Biochemist: The target is a YgiT-type zinc finger domain-containing protein from Halanaerobium, possibly just one domain of it.

Target sequence: MSIKKEIELPEEIILSLRLDVDEVIKEMKRTLAVKYFKERKLSIGQSAKLAEMIEEDFIKYLGSQNISIFNIDDLDELKKDLGNCSMCKGDLEIGNVNHIVDLDNFIIIIKNVPANVCKQCGEYYLEQNVALEIEKIIDNYRENAAEVIIINYFDVVV

Starting binder: SELSPEELAELGERSPRAYVRQVFAQRPGESLLEILDFVLEQIQHFSNGAREVILQYFEEEARRRR

Predicted starting complex, target first:
Amino acid sequence: MSIKKEIELPEEIILSLRLDVDEVIKEMKRTLAVKYFKERKLSIGQSAKLAEMIEEDFIKYLGSQNISIFNIDDLDELKKDLGNCSMCKGDLEIGNVNHIVDLDNFIIIIKNVPANVCKQCGEYYLEQNVALEIEKIIDNYRENAAEVIIINYFDVVV
Amino acid sequence: SELSPEELAELGERSPRAYVRQVFAQRPGESLLEILDFVLEQIQHFSNGAREVILQYFEEEARRRR
């Protein structure tokens, strides 16, 4: 849905810009979009839509105007979110955990797995490379006849 | 394949989304914070537009990986 209205612009003033009217109208929309974004009246997506730009181009346009979508507080907040426990927001620290994988008829206990451990709630988080190595370990032992296997992560990871 | 710092910089100006994907792909053993620190240091000299878009895409990808 769109709203249509006629507006009158002083011809001699607009012509002095040496721009066609369509370019003036485009600039009017971008200027309002930037204004309302800065005033926090519109989201980045709404502002891009008002400017008739895809969001990536609008963000680039904001950058060309020295307007940041990430201020210092937003960046600090992101750093806290990335460094904290997703369950309880506690601090994470590097440690080793015993990772237990319970498959239907087979349990594997992998000792000394490197992890980021929450100091507050005890939840732990594996980095992607560690998770991939664990998958390889599980696959190597999947056809094992034993019901329980205990291994050390660093003994089998190269 | 792994890109040099100079190749990453060119990619970041040309395609911010591809830059973010490549940075994560080249640093699989690093924490999200370590990768963020690398990105923040490298993009200091990028155009303002590229920096803003890269940070938006970085946040999206980092939160997806959490």

Structural biologist: All structures and binding outcomes here are computed, and none has been measured experimentally.

Biochemist: Would Glu52Met likely compromise the binder's hold on the target?

Structural biologist: Unlikely; the predicted hold stays about the same. In the binder's fourth helix, Glu52 hydrogen-bonds to the target's Ser68 and Ile69 backbone. Methionine gives up those bonds but reaches the target's Ile59, Leu62 and Ile67, so nonpolar contact may offset the loss. We keep glutamate.

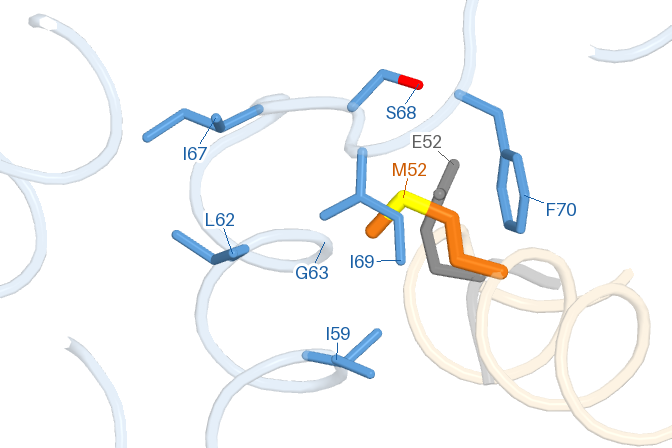
Glu52Met near the target's Ile59, Ser68 and Ile69, with the old side chain gray, the new one orange and target residues blue. Throughout, dashed lines are the polar contacts of just the one model drawn; a bond that most other predictions lack is treated as absent in the text.

Biochemist: If Val53Phe were made, would binding suffer?

Structural biologist: Yes, severely, by prediction. Val53, in the same helix, nestles against the target's Glu56, Ile59 and Lys60. With phenylalanine, no reliable complex emerges, perhaps because the ring is too bulky.

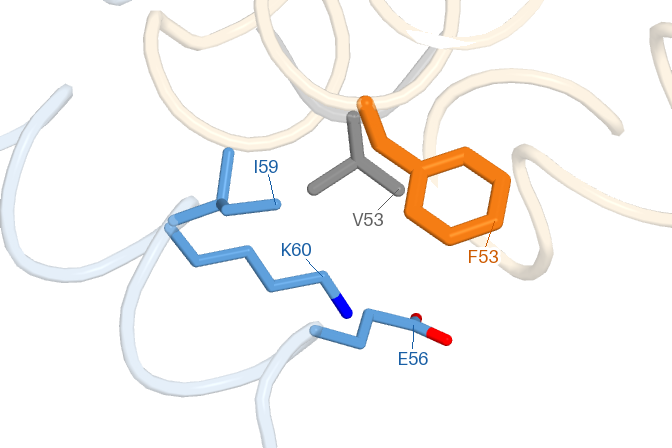
Val53Phe laid onto the earlier pose, beside the target's Glu56, Ile59 and Lys60.

Biochemist: How should Leu40Gln rank against the running best?

Structural biologist: About level in predicted binding. Leu40, in the third helix, touches the target's Leu75. Glutamine preserves that contact and hydrogen-bonds to the target's Lys79, while binder Leu33 loses touch with target Leu82. The starting design stays.

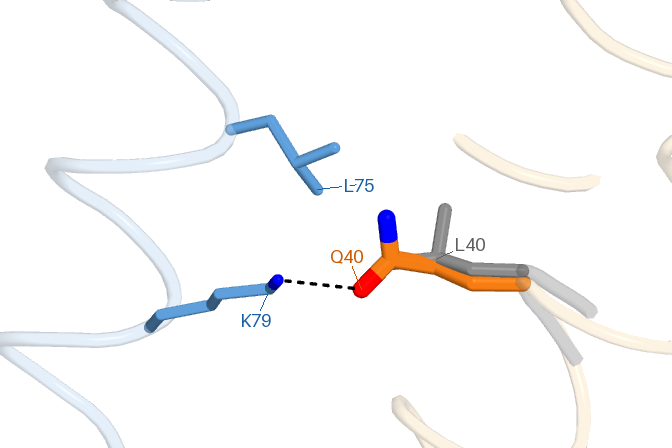
Leu40Gln with the target's Leu75 and Lys79.

Biochemist: Your verdict on Pro16Phe, Leu33Val and Arg66Met together: tighter, looser or the same?

Structural biologist: Far looser, as modelled, with no dependable pose. Pro16 only grazes the target's Glu56, Leu33 rests on its Lys79 and Leu82, and Arg66 hydrogen-bonds to its backbone at Asp81 and Asn84. Methionine cannot make arginine's bonds and valine shortens leucine's reach, but no single mutation can be blamed.

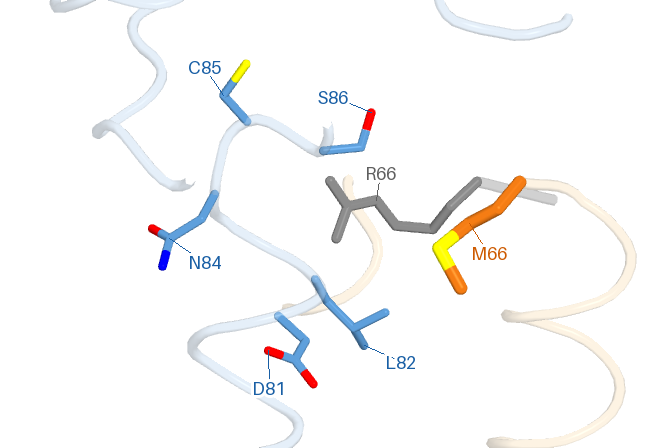
Arg66Met laid onto the earlier pose, near the target's Asp81, Leu82 and Asn84.

Biochemist: Is Pro16Lys alone likely to weaken the hold?

Structural biologist: Yes, greatly; the prediction again finds no convincing pose. Proline's faint contact with the target's Glu56 doesn't explain that. Its rigid ring may help shape the binder's second helix, or larger residues may not fit. Proline stays.

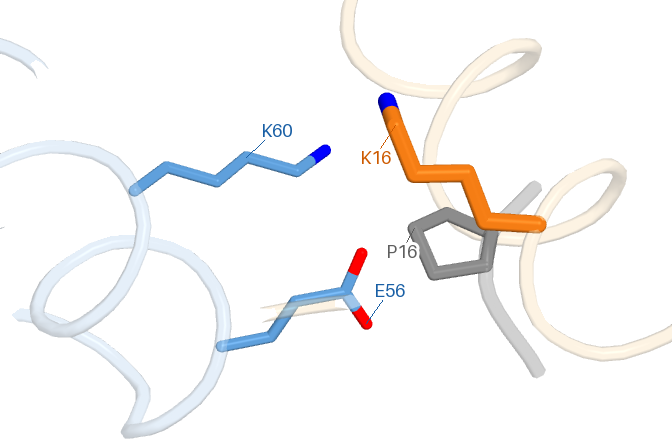
Pro16Lys laid onto the earlier pose, near the target's Glu56 and Lys60.

Biochemist: Would binding suffer with Glu59Ile?

Structural biologist: No, it is predicted to improve. The binder's Glu59, in the fourth helix, lies against the target's Phe70 and Leu78. Isoleucine meets the same residues, and presumably suits their greasy surface better than a carboxylate, which is costly to strip of water. This becomes the running best.

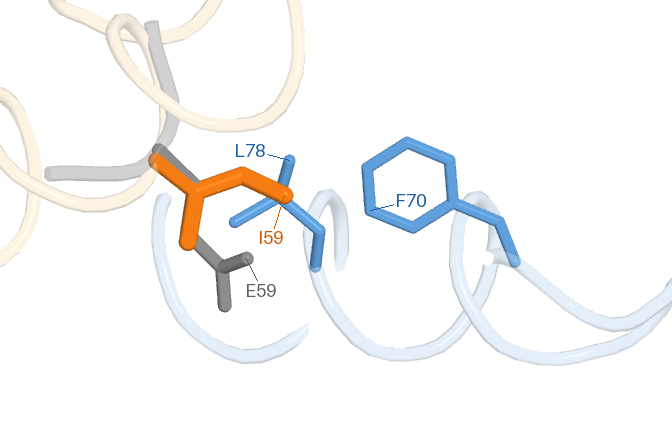
Glu59Ile against the target's Phe70 and Leu78.

Biochemist: Where does a variant with Asp37Glu, Glu52Asp and Gln56Phe rank?

Structural biologist: Above the running best in predicted binding. Binder position 37 goes from brushing the target's Lys79 to having no lasting contact. Asp52 retains the hydrogen bonds to the target's Ser68 and Ile69 backbone. Gln56 hydrogen-bonds to the target's Glu55 and touches its Ile69; phenylalanine instead lies against Glu55, Ile59 and Ile69. Covering those isoleucines plausibly helps, though no mutation is isolated. All three carry forward, even though binder Asn48 loses its grip on target Gly63 and Asn66.

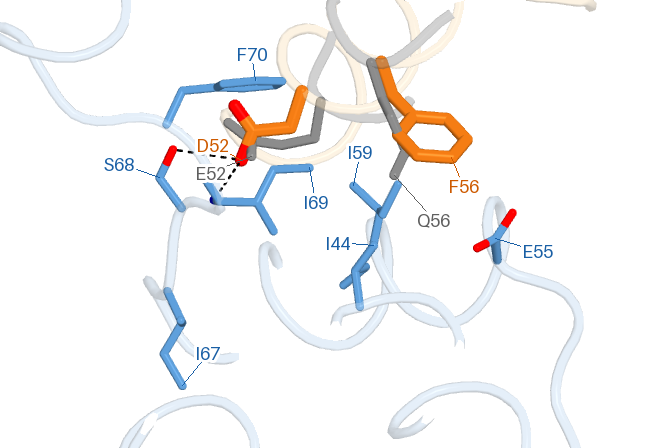
Glu52Asp and Gln56Phe with the target's Glu55, Ile59, Ser68 and Ile69.

Biochemist: Tighter, looser or the same with Asn48Leu?

Structural biologist: Tighter, in the prediction. Asn48, early in the fourth helix, now only skims the target's Asn66. Leucine settles across the target's Gly63, Asn66, Ile67 and Ser68. Glycine has no side chain, so it probably leaves a surface that a sizable nonpolar group can cover. Leu48 joins the running best.

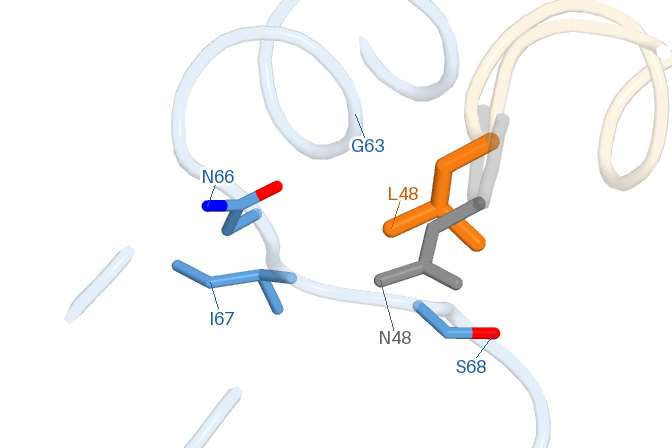
Asn48Leu with the target's Gly63, Asn66, Ile67 and Ser68.

Biochemist: Would Ala50Ile likely compromise the hold?

Structural biologist: Unlikely; the modelled hold hardly changes. Ala50, also in the fourth helix, has no persistent target contact, and isoleucine only just reaches the target's Lys60. The added bulk seems to find little to cover, so alanine stays.

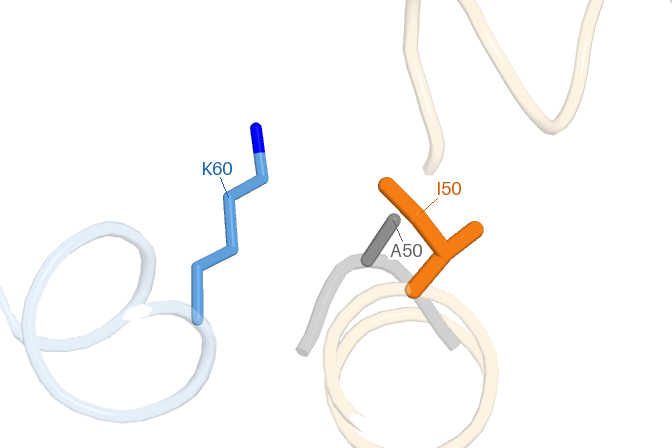
Ala50Ile near the target's Lys60.

Biochemist: If we made Glu2Asn, would binding suffer?

Structural biologist: No, it is expected to hold steady. Neither residue, in the binder's opening loop, engages the target consistently. The mutation isn't kept.

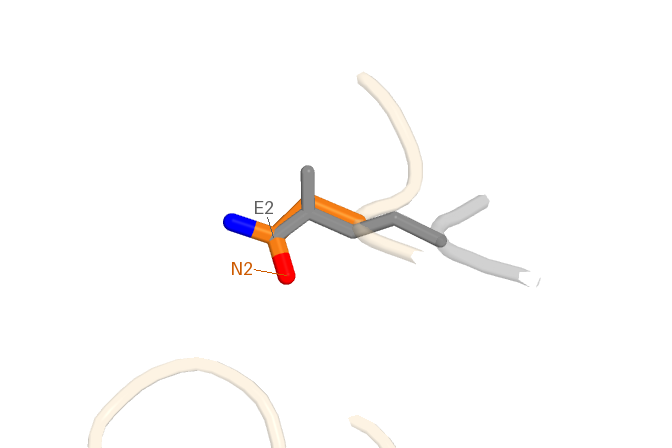
Glu2Asn, with no target residue close enough to draw.

Biochemist: How should Leu48Ser rank?

Structural biologist: Below the running best in predicted binding. Leucine spans the target's Gly63 and its Asn66 to Ser68 loop, whereas small, polar serine scarcely reaches Ser68. That supports the idea that covering this patch matters, and leucine stays.

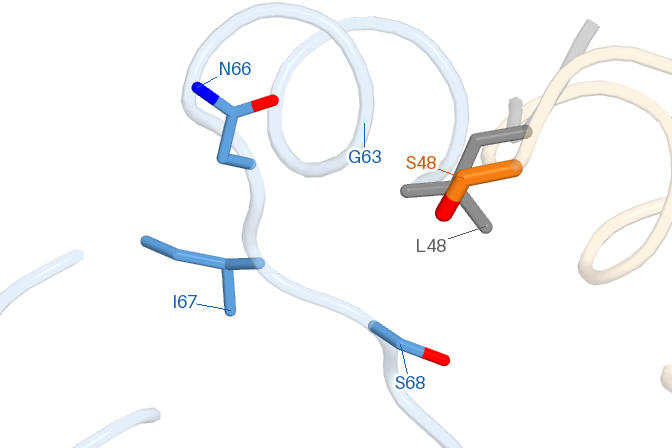
Leu48Ser with the target's Gly63, Asn66, Ile67 and Ser68.

Biochemist: What is the verdict on Pro28Ser?

Structural biologist: Much the same computed binding. Pro28, in a binder loop, makes a backbone hydrogen bond to the target's Gln128. With serine, only a glancing contact with the target's Asn129 is left, so that bond appears dispensable. We keep proline.

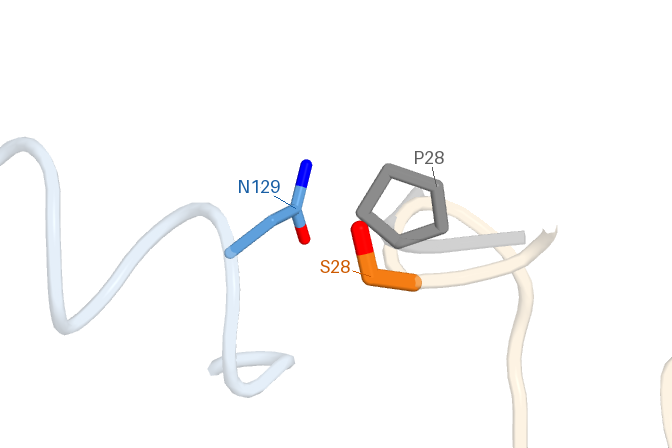
Pro28Ser near the target's Asn129, with the old binder laid onto the new pose.

Biochemist: Might Leu48Ile compromise the hold?

Structural biologist: Probably not; the predicted hold is similar. Isoleucine misses the target's Ile67 but still covers its Gly63, Asn66 and Ser68. Size and nonpolar character seem to matter more than exact branching. Leucine remains.

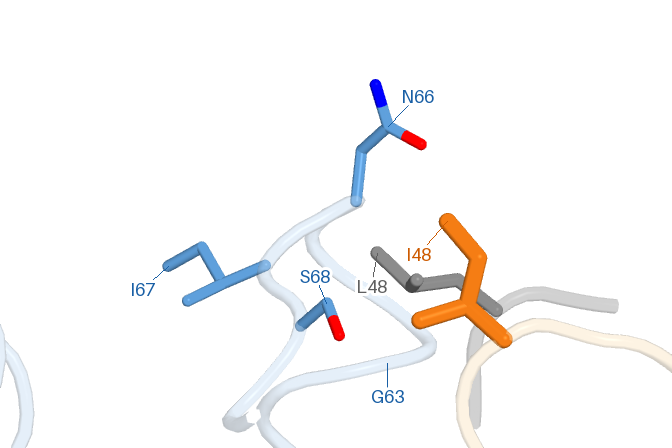
Leu48Ile with the target's Gly63, Asn66, Ile67 and Ser68.

Biochemist: Would binding suffer from combining Glu2Asn, Ala50Ile and Glu60Arg?

Structural biologist: No, it holds about steady in the prediction. None of these binder positions has a stable target contact before or after, which may be why even the charge reversal in the fourth helix is tolerated. None is kept.

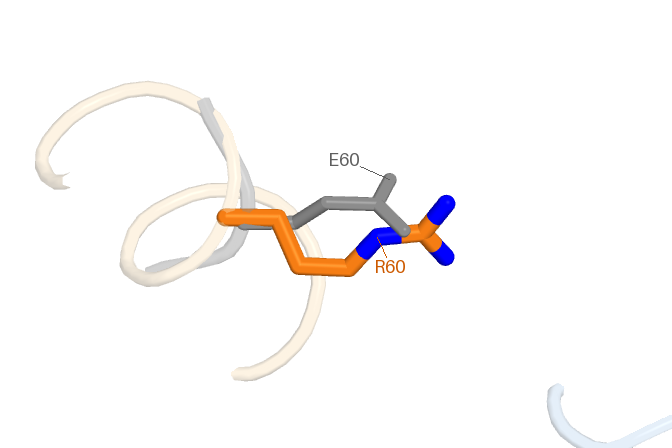
Glu60Arg, with no target residue near enough to show.

Biochemist: Where does Val53Met rank against the running best?

Structural biologist: Far below it in predicted binding. Like valine, methionine meets the target's Glu56, Ile59 and Lys60. Binder Phe56 loses target Ile69, while binder Arg17 gains a salt bridge to target Glu56. Those shifts don't readily explain so large a drop, but with phenylalanine also faring badly, I infer that space is tight. Valine stays.

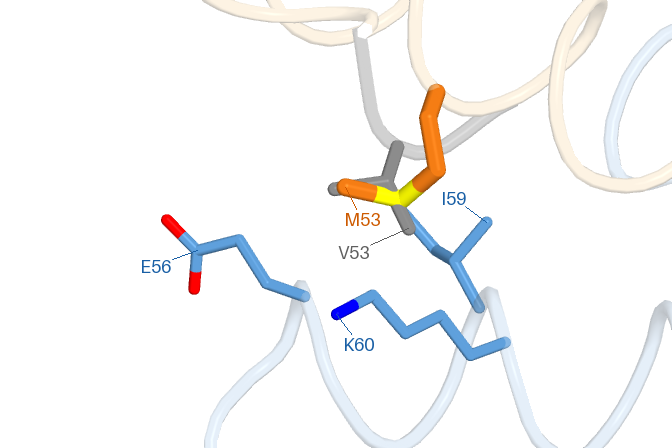
Val53Met against the target's Glu56, Ile59 and Lys60.

Biochemist: And Arg66Lys: tighter, looser or the same?

Structural biologist: The same, as computed. At the binder's tail, Arg66 hydrogen-bonds to the target's Asp81 backbone and sits near its similarly positive Lys89. Lysine keeps the bond without that close approach, for no clear gain. Arginine stays.

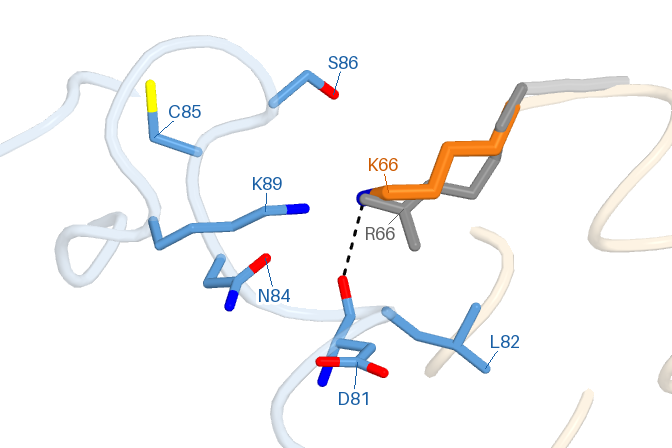
Arg66Lys near the target's Asp81 and Lys89.

Biochemist: Which design comes out best overall?

Structural biologist: The one carrying Asp37Glu, Asn48Leu, Glu52Asp, Gln56Phe and Glu59Ile. Its predicted binding is far better than the starting design's, with a confidently modelled interface.

Final binder: SELSPEELAELGERSPRAYVRQVFAQRPGESLLEILEFVLEQIQHFSLGARDVILFYFIEEARRRR

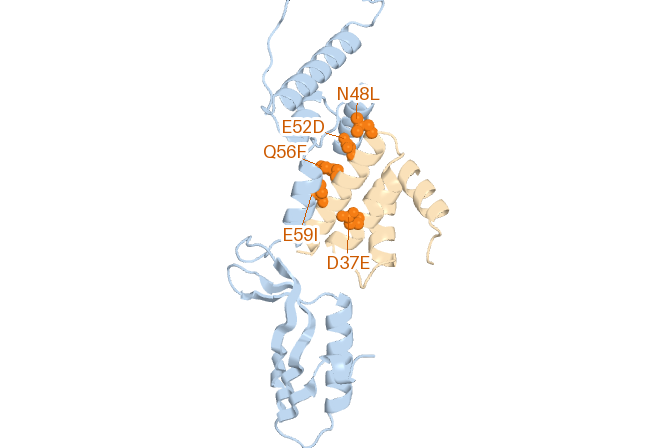
The final complex, with the target pale blue, the binder pale orange and side chains that differ from the start as orange spheres.

Biochemist: So what does this target want from a binder?

Structural biologist: The predictions favor a largely nonpolar face on the binder's fourth helix. That means leucine or isoleucine at 48 over the target's Gly63 and neighboring loop, compact valine at 53, and isoleucine at 59 against the target's Phe70 and Leu78. Phenylalanine at 56 fits this picture, though it only appears alongside other mutations. The binder's Leu55, Phe58 and third-helix leucines 32, 33, 36 and 40 extend that face across the target's Phe70 and its Leu75 to Leu82 stretch.

Polar contacts complete the modelled interface: binder Asp52 bonds to the target's Ser68 and Ile69 backbone, Tyr57 to its Glu56, and arginine or lysine at 66 to its Asp81 backbone. Position 52 also tolerates methionine in the starting design, while the changes at 2, 28, 50 and 60 offer little. The predictions argue against enlarging Val53, replacing Pro16, putting a small polar residue at 48, or leaving glutamate at 59 against the target's nonpolar patch.